# Substitutions in a minibinder for Streptomyces RskA

An arginine, long and positively charged, stands out among the valines, alanines and serines on the strands of this binding site. It belongs to the target, a Streptomyces protein containing an anti-sigma K factor RskA C-terminal domain.

Target sequence: MVASASRGRAVVTLSGYGEPPGDRVRQLWVMRPGAEPRSLGLFDGDTPLVAAGLSRSATSLAVTVEPGGGSDLPTTEPVVQLALESVGFGE

Starting 88-residue minibinder: SKNLRRYYNRIIELMIIFEAKVGGYKDPEFKKLFDKLVEVVERGLDFVKGMKSYLKDFEKVLKKKNPEAYKEFMKELKEIKKEYKASQ

Structure prediction before any mutation:
């Protein structure tokens, strides 16, 4: 997973993960201290995902594999996680 | 096509890696490029044309800001292009 982030937005790409099993989808989340994860959208195969509305309190992005159509909260452990600090977010 | 989308996704990944490598988040020219990338990805009206234009602009800025990183980027890009041609 790689991301570039600026002005409360991020472009996130996944590669090397293949197709999710069955009807499952990969879902992107933003993590914030003291709050539930918030969904930033579902990956459509290899298409990069644009995330918006990232607050200054956001600390990381996570990707999980969820039932088709996605979930309200993560139901599986993240397959990958990325600290937003590592991509210059909040500077 | 699926192969063409995968090809441009790998190029986007490479551009993000090299932007980060050169501290692009501090640079006004890279910040302006980020806005263009968002537009190309979100709108999708002519994704291929948009991506070709963005890649050209990114190459120009990277070469200007860090010629050594530019050389590495072009080497990696050549490998991605080679894999795409082989998958045709």
């Amino acid at each position: 997973m790689v991301a570039s982030a600026s002005r409360g937005r991020a472009v996130v790409t996944l590669s090397g993960y293949g197709e999710p099993p069955g009807d499952r989808v990969r879902q992107l989340w933003v993590m914030r201290p003291g709050a539930e994860p918030r969904s930033l959208g579902l990956f459509d195969g290899d298409t990069p995902l644009v995330a918006a509305g990232l607050s200054r309190s956001a600390t990381s992005l996570a990707v999980t594999v969820e039932p088709g159509g996605g979930s309200d909260l993560p139901t599986t452990e993240p397959v990958v996680q990325l600290a937003l600090e590592s991509v210059g977010f909040g500077e | 096509s699926k192969n063409l989308r995968r090809y441009y996704n790998r190029i986007i990944e490479l551009m993000i890696i090299f932007e980060a490598k050169v501290g692009g988040y501090k640079d006004p020219e890279f910040k302006k490029l980020f806005d263009k990338l968002v537009e190309v990805v979100e709108r999708g009206l002519d994704f291929v044309k948009g991506m070709k234009s963005y890649l050209k602009d990114f190459e120009k800025v990277l070469k200007k800001k860090n010629p050594e990183a530019y050389k590495e980027f072009m080497k990696e890009l050549k490998e991605i292009k080679k894999e795409y041609k082989a998958s045709q």

Every structure here, and the effect of every sequence change, was predicted by computer rather than measured. A script chose the substitutions and applied them to the template, meaning the best design so far.

## Ile16Arg and Val38Met

Ile16, on the binder's first helix, lay against target Val2, Ala3 and Ser4. Val38, on the second, grazed target Arg9, Val11 and Val50. Should Ile16Arg and Val38Met be adopted, the prediction ran, the target would be held far more weakly. No reliable binding arrangement emerged. Burying a charge at position 16 was a plausible cause, though the pair changed together.

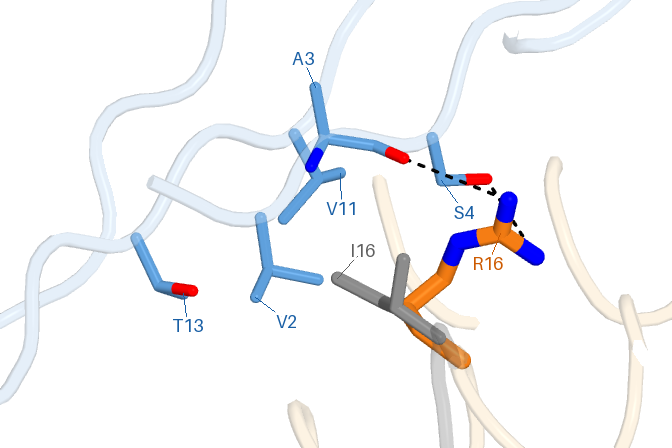
Ile16Arg near target Val2, Ala3 and Ser4, with the old side chain gray, the new one orange and target residues blue. Each close-up shows one of several predicted models, with close polar atoms joined by dashes; the text counts only contacts that most of the models share.

## Ile16Glu

This mutant offered the same target stretch, Val2 to Ser4, a negative charge. Taken alone, Ile16Glu was predicted to bind far less tightly than the template. The binder could not be placed with confidence, suggesting that this strand needed a nonpolar partner.

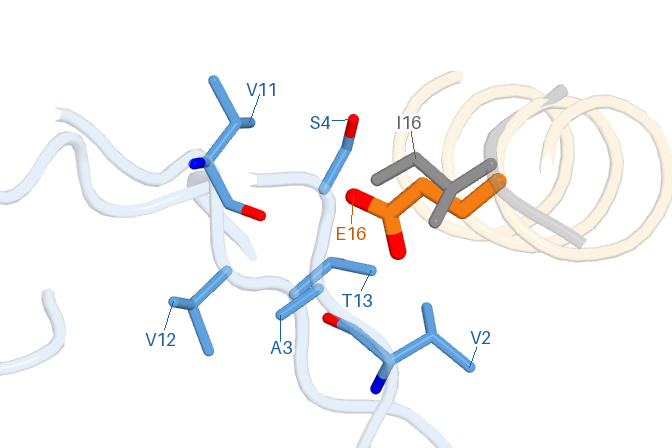
Ile16Glu, laid onto the template's pose, near target Val2, Ala3 and Ser4.

## Phe34Glu and Leu37Met

On the second helix, Phe34 covered target Ser4 to Ser6 and Arg9 to Val11, while Leu37 met target Val11. With Phe34Glu and Leu37Met swapped in, the design ended up a much weaker predicted binder. No dependable complex formed in the model, perhaps because a carboxylate could not replace the broad ring, although methionine may have contributed.

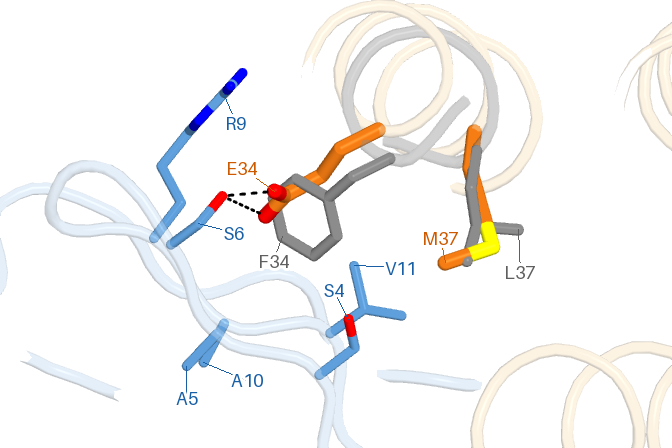
Phe34Glu and Leu37Met beside target Ser4, Arg9 and Val11.

## Glu13Arg and Val38Tyr

First-helix Glu13 touched target Val2 and hydrogen-bonded to Ser15; Val38 scarcely reached the target. Were Glu13Arg and Val38Tyr adopted, the modelling indicated, the target would be held more tightly. This mutant became the template.

Arg13 rested against target Val2 and Ser15, and Tyr38 spread across target Arg9, Val11, Val50 and Ala51, while binder Glu42 lost its salt bridge to Arg9. The ring probably filled space that valine left open, but neither substitution could be credited separately.

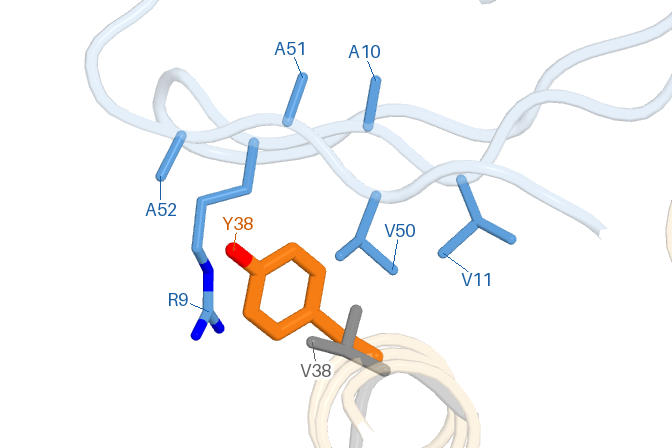
Val38Tyr beside target Arg9, Val11, Val50 and Ala51.

## Lys31Leu

Second-helix Lys31 only brushed target Ser6 and Glu91. By itself, Lys31Leu was expected to bind about as tightly as the template, and was not kept. Leucine reached target Arg7, apparently too peripheral a contact to matter.

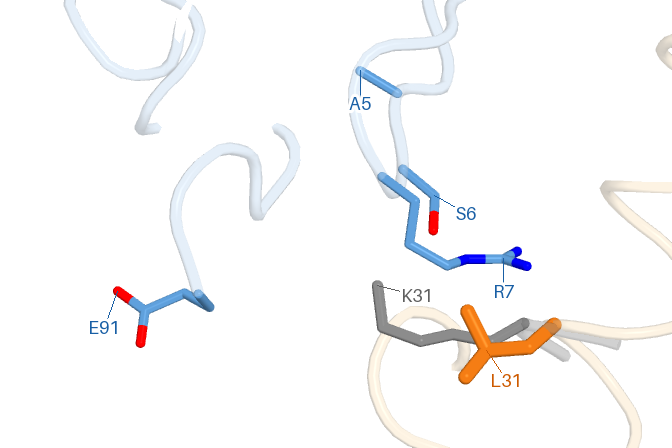
Lys31Leu near target Ser6, Arg7 and Glu91.

## Asp35Glu and Tyr38Met

Asp35 formed a salt bridge with target Arg7, a helical turn from where Tyr38 covered the target's strands. Swapping in Asp35Glu and Tyr38Met left a far weaker binder in the prediction. Glu35 bonded instead with target Ser6 and Arg9, while Met38 kept target Arg9 and Val50 but lost Val11 and Ala51. The new polar contacts may have been poor compensation for the ring.

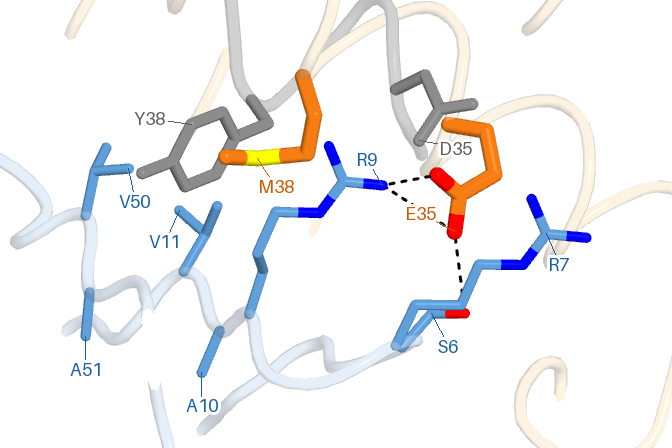
Asp35Glu and Tyr38Met among target Ser6, Arg7, Arg9 and Val50.

## Ile16Glu and Phe34His

Ile16 and Phe34 covered adjoining patches that met at target Ser4. Should Ile16Glu and Phe34His be adopted, the computed hold on the target would be far weaker. No trustworthy pose emerged. Ile16Glu had already done this alone, so little could be learned about histidine.

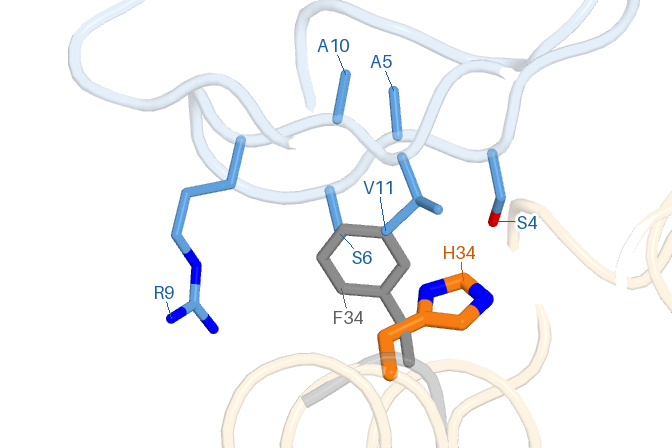
Phe34His, laid onto the template's pose, near target Ser4, Arg9 and Val11.

## Glu19Phe

First-helix Glu19 hydrogen-bonded to target Ser4. On its own, Glu19Phe was predicted to bind less tightly than the template. Phenylalanine merely skimmed that serine, and binder Arg13 and Leu37 lost touch with target Ser15 and Val11, respectively. The serine's hydroxyl probably preferred a polar partner.

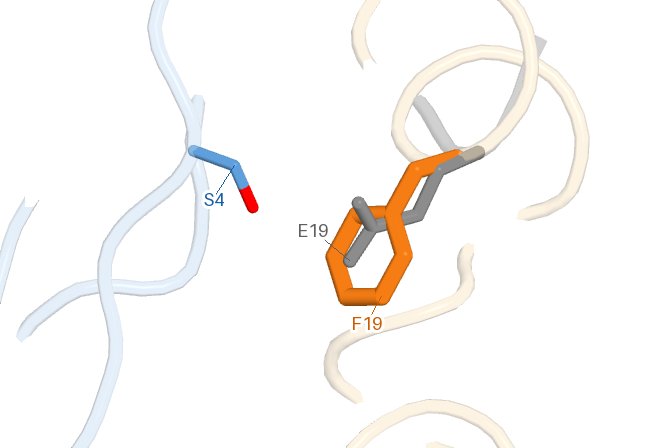
Glu19Phe next to target Ser4.

## Tyr38Val and Glu42Lys

Tyr38 and Glu42, a turn apart on the second helix, both touched target Val50. With Tyr38Val and Glu42Lys in place, the design came out a weaker predicted binder. Lys42 kept that contact, but Val38 hardly reached target Arg9, Val11 or Val50. Lost packing was the likely cost, though lysine might also have repelled Arg9.

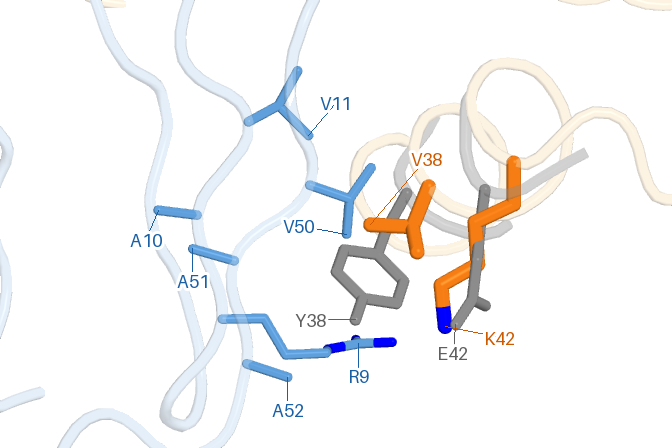
Tyr38Val and Glu42Lys beside target Arg9, Val11 and Val50.

## Asn9Ile and Arg13Ser

First-helix Asn9 hydrogen-bonded to target Asp46 and touched Pro48; Arg13 met target Val2 and Ser15. Were Asn9Ile and Arg13Ser adopted, the modelled grip would weaken. Ile9 lay along the target's Asp46 to Pro48 loop without the hydrogen bond, and Ser13 bonded to target Thr13. Binder Glu19 also lost its bond to target Ser4, so the polar losses may have outweighed the gain.

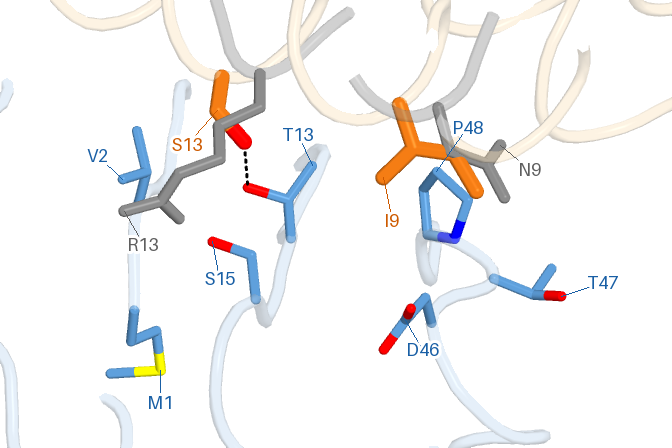
Asn9Ile and Arg13Ser near target Val2, Thr13, Asp46 and Pro48.

## Arg13Tyr

Here only Arg13, lying against target Val2 and Ser15, changed. Taken alone, Arg13Tyr was expected to bind less tightly than the template. Tyrosine kept both partners and added target Thr13, while binder Arg6 gained a salt bridge to target Asp46 and binder Ile12 left target Pro48. These mixed changes did not explain the decline.

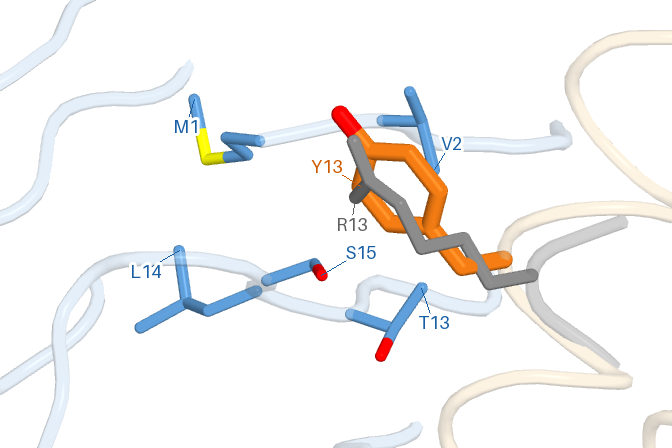
Arg13Tyr beside target Val2, Thr13 and Ser15.

## Ala20Asn

First-helix Ala20 had no consistent contact with the target. With Ala20Asn swapped in, the design ended up a stronger predicted binder and became the template. Asn20 hydrogen-bonded to the backbone of target Ala3, although binder Tyr38 slipped off target Ala51. The amide probably satisfied a backbone group that alanine's methyl could not.

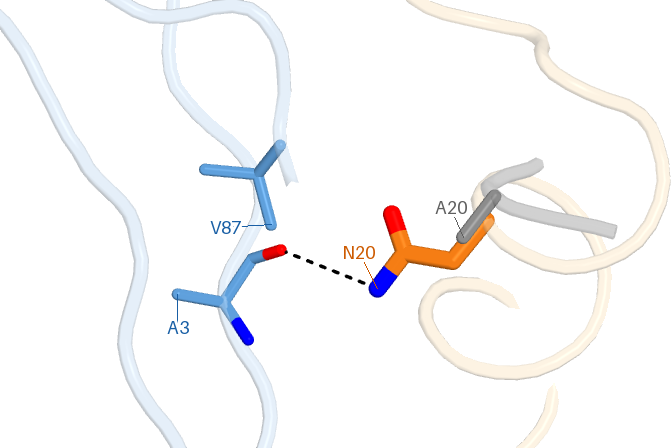
Ala20Asn near target Ala3 and Val87.

## Tyr38Ile

Tyr38 still covered target Arg9, Val11 and Val50. Should Tyr38Ile be adopted, the target was predicted to be held far more weakly. Isoleucine kept the valines but lost Arg9, whose salt bridge with binder Asp35 in this template gave way to one with binder Glu42. Hydrophobicity alone seemed insufficient; the flat ring may have helped position the arginine.

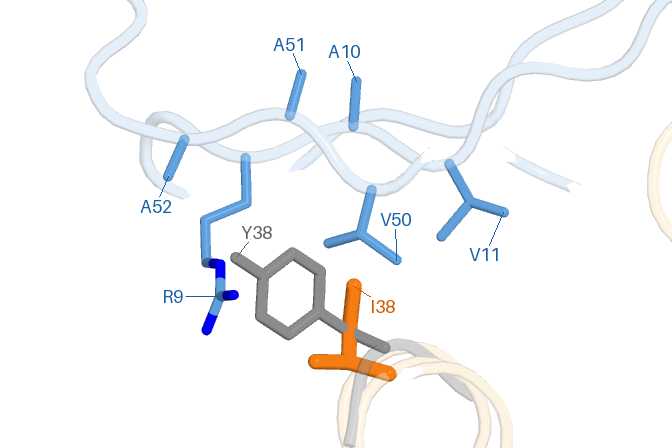
Tyr38Ile beside target Arg9, Val11 and Val50.

## Arg13Glu and Tyr25His

Arg13 now touched target Ser15, while Tyr25, in a binder loop, leaned on target Val87 and Gly88. Together, Arg13Glu and Tyr25His gave a mutant expected to bind less tightly than the template. His25 kept those neighbors and Glu13 hydrogen-bonded to Ser15, but binder Ile12 and Ile17 lost target Pro48 and Val2, respectively. Looser packing along the first helix may have been responsible.

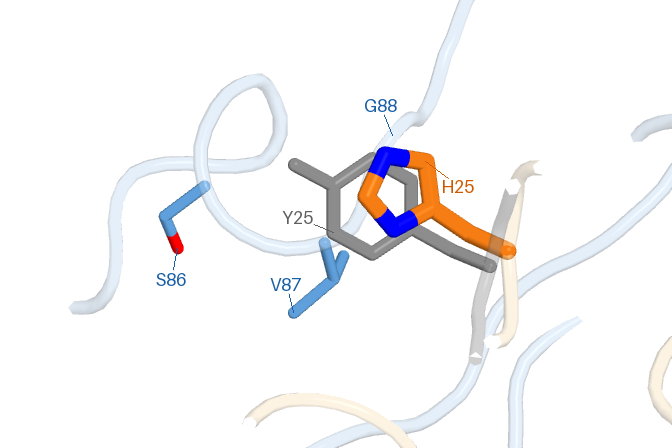
Tyr25His near target Ser86, Val87 and Gly88.

## Asn9Thr and Ser87Ala

Asn9 hydrogen-bonded to target Asp46, whereas binder Ser87, on the fourth helix, made no lasting target contact. Swapping in Asn9Thr and Ser87Ala produced a weaker modelled binder. Ala87 remained uninvolved, and Thr9 touched target Asp46 and Pro48 without the hydrogen bond. As with isoleucine, that missing bond was a likely cause.

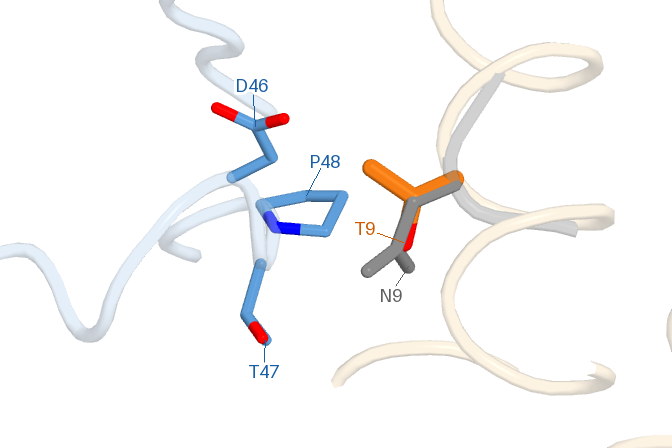
Asn9Thr beside target Asp46, Thr47 and Pro48.

## Arg13Gln and Asn20Tyr

Arg13 met target Ser15, and Asn20 bonded to the backbone of target Ala3. Were Arg13Gln and Asn20Tyr adopted, the predicted hold would be weaker. Gln13 hydrogen-bonded to target Thr13 and Ser15, but Tyr20 only grazed target Ser86. The bonds to target Ala3 and, from binder Glu19, to Ser4 disappeared, plausibly loosening the attachment to that strand.

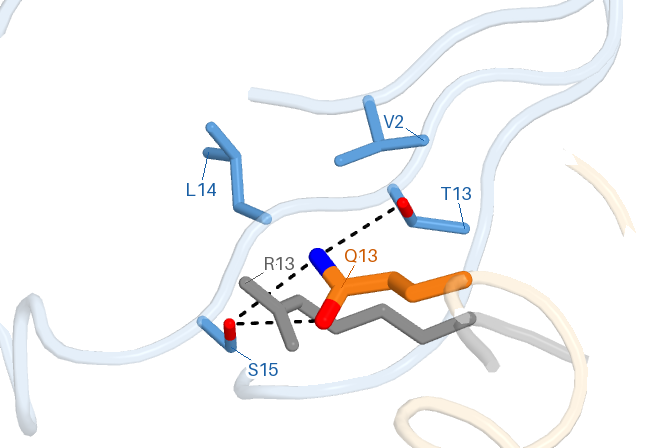
Arg13Gln near target Val2, Thr13 and Ser15.

## What this target wants

The best design carried Glu13Arg, Ala20Asn and Val38Tyr. It was predicted to bind far better than the start, through a confidently modelled interface.

Final sequence: SKNLRRYYNRIIRLMIIFENKVGGYKDPEFKKLFDKLYEVVERGLDFVKGMKSYLKDFEKVLKKKNPEAYKEFMKELKEIKKEYKASQ

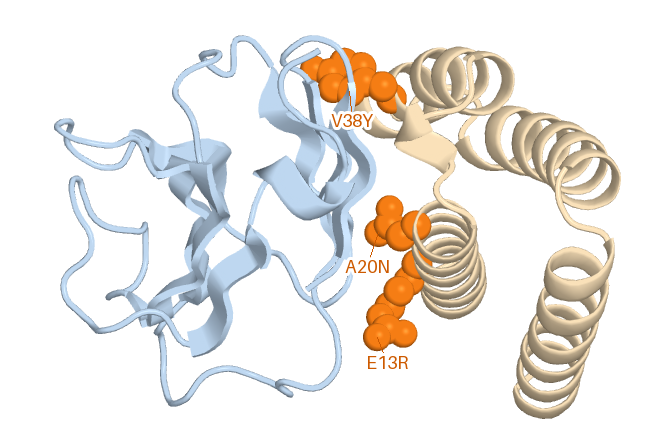
The final complex, with the target pale blue, the binder pale orange and the substituted side chains as orange spheres.

The predictions favored a nonpolar center: binder Ile16 against target Val2 to Ser4, and aromatic rings at binder positions 34 and 38 against target Arg9 and Val11. Single substitutions supported Ile16 and Tyr38 directly, whereas Phe34 changed only in pairs.

Around that center, they favored polar side chains that made hydrogen bonds: Asn9 to target Asp46, Glu19 to target Ser4 and Asn20 to the backbone of target Ala3. Arginine was preferred at binder position 13, though only tyrosine was compared with it in isolation.

The changes to avoid, by these predictions, were a charge at position 16, loss of the ring at 38, and bulky aromatics in place of the hydrogen-bonding residues at 19 and probably 20.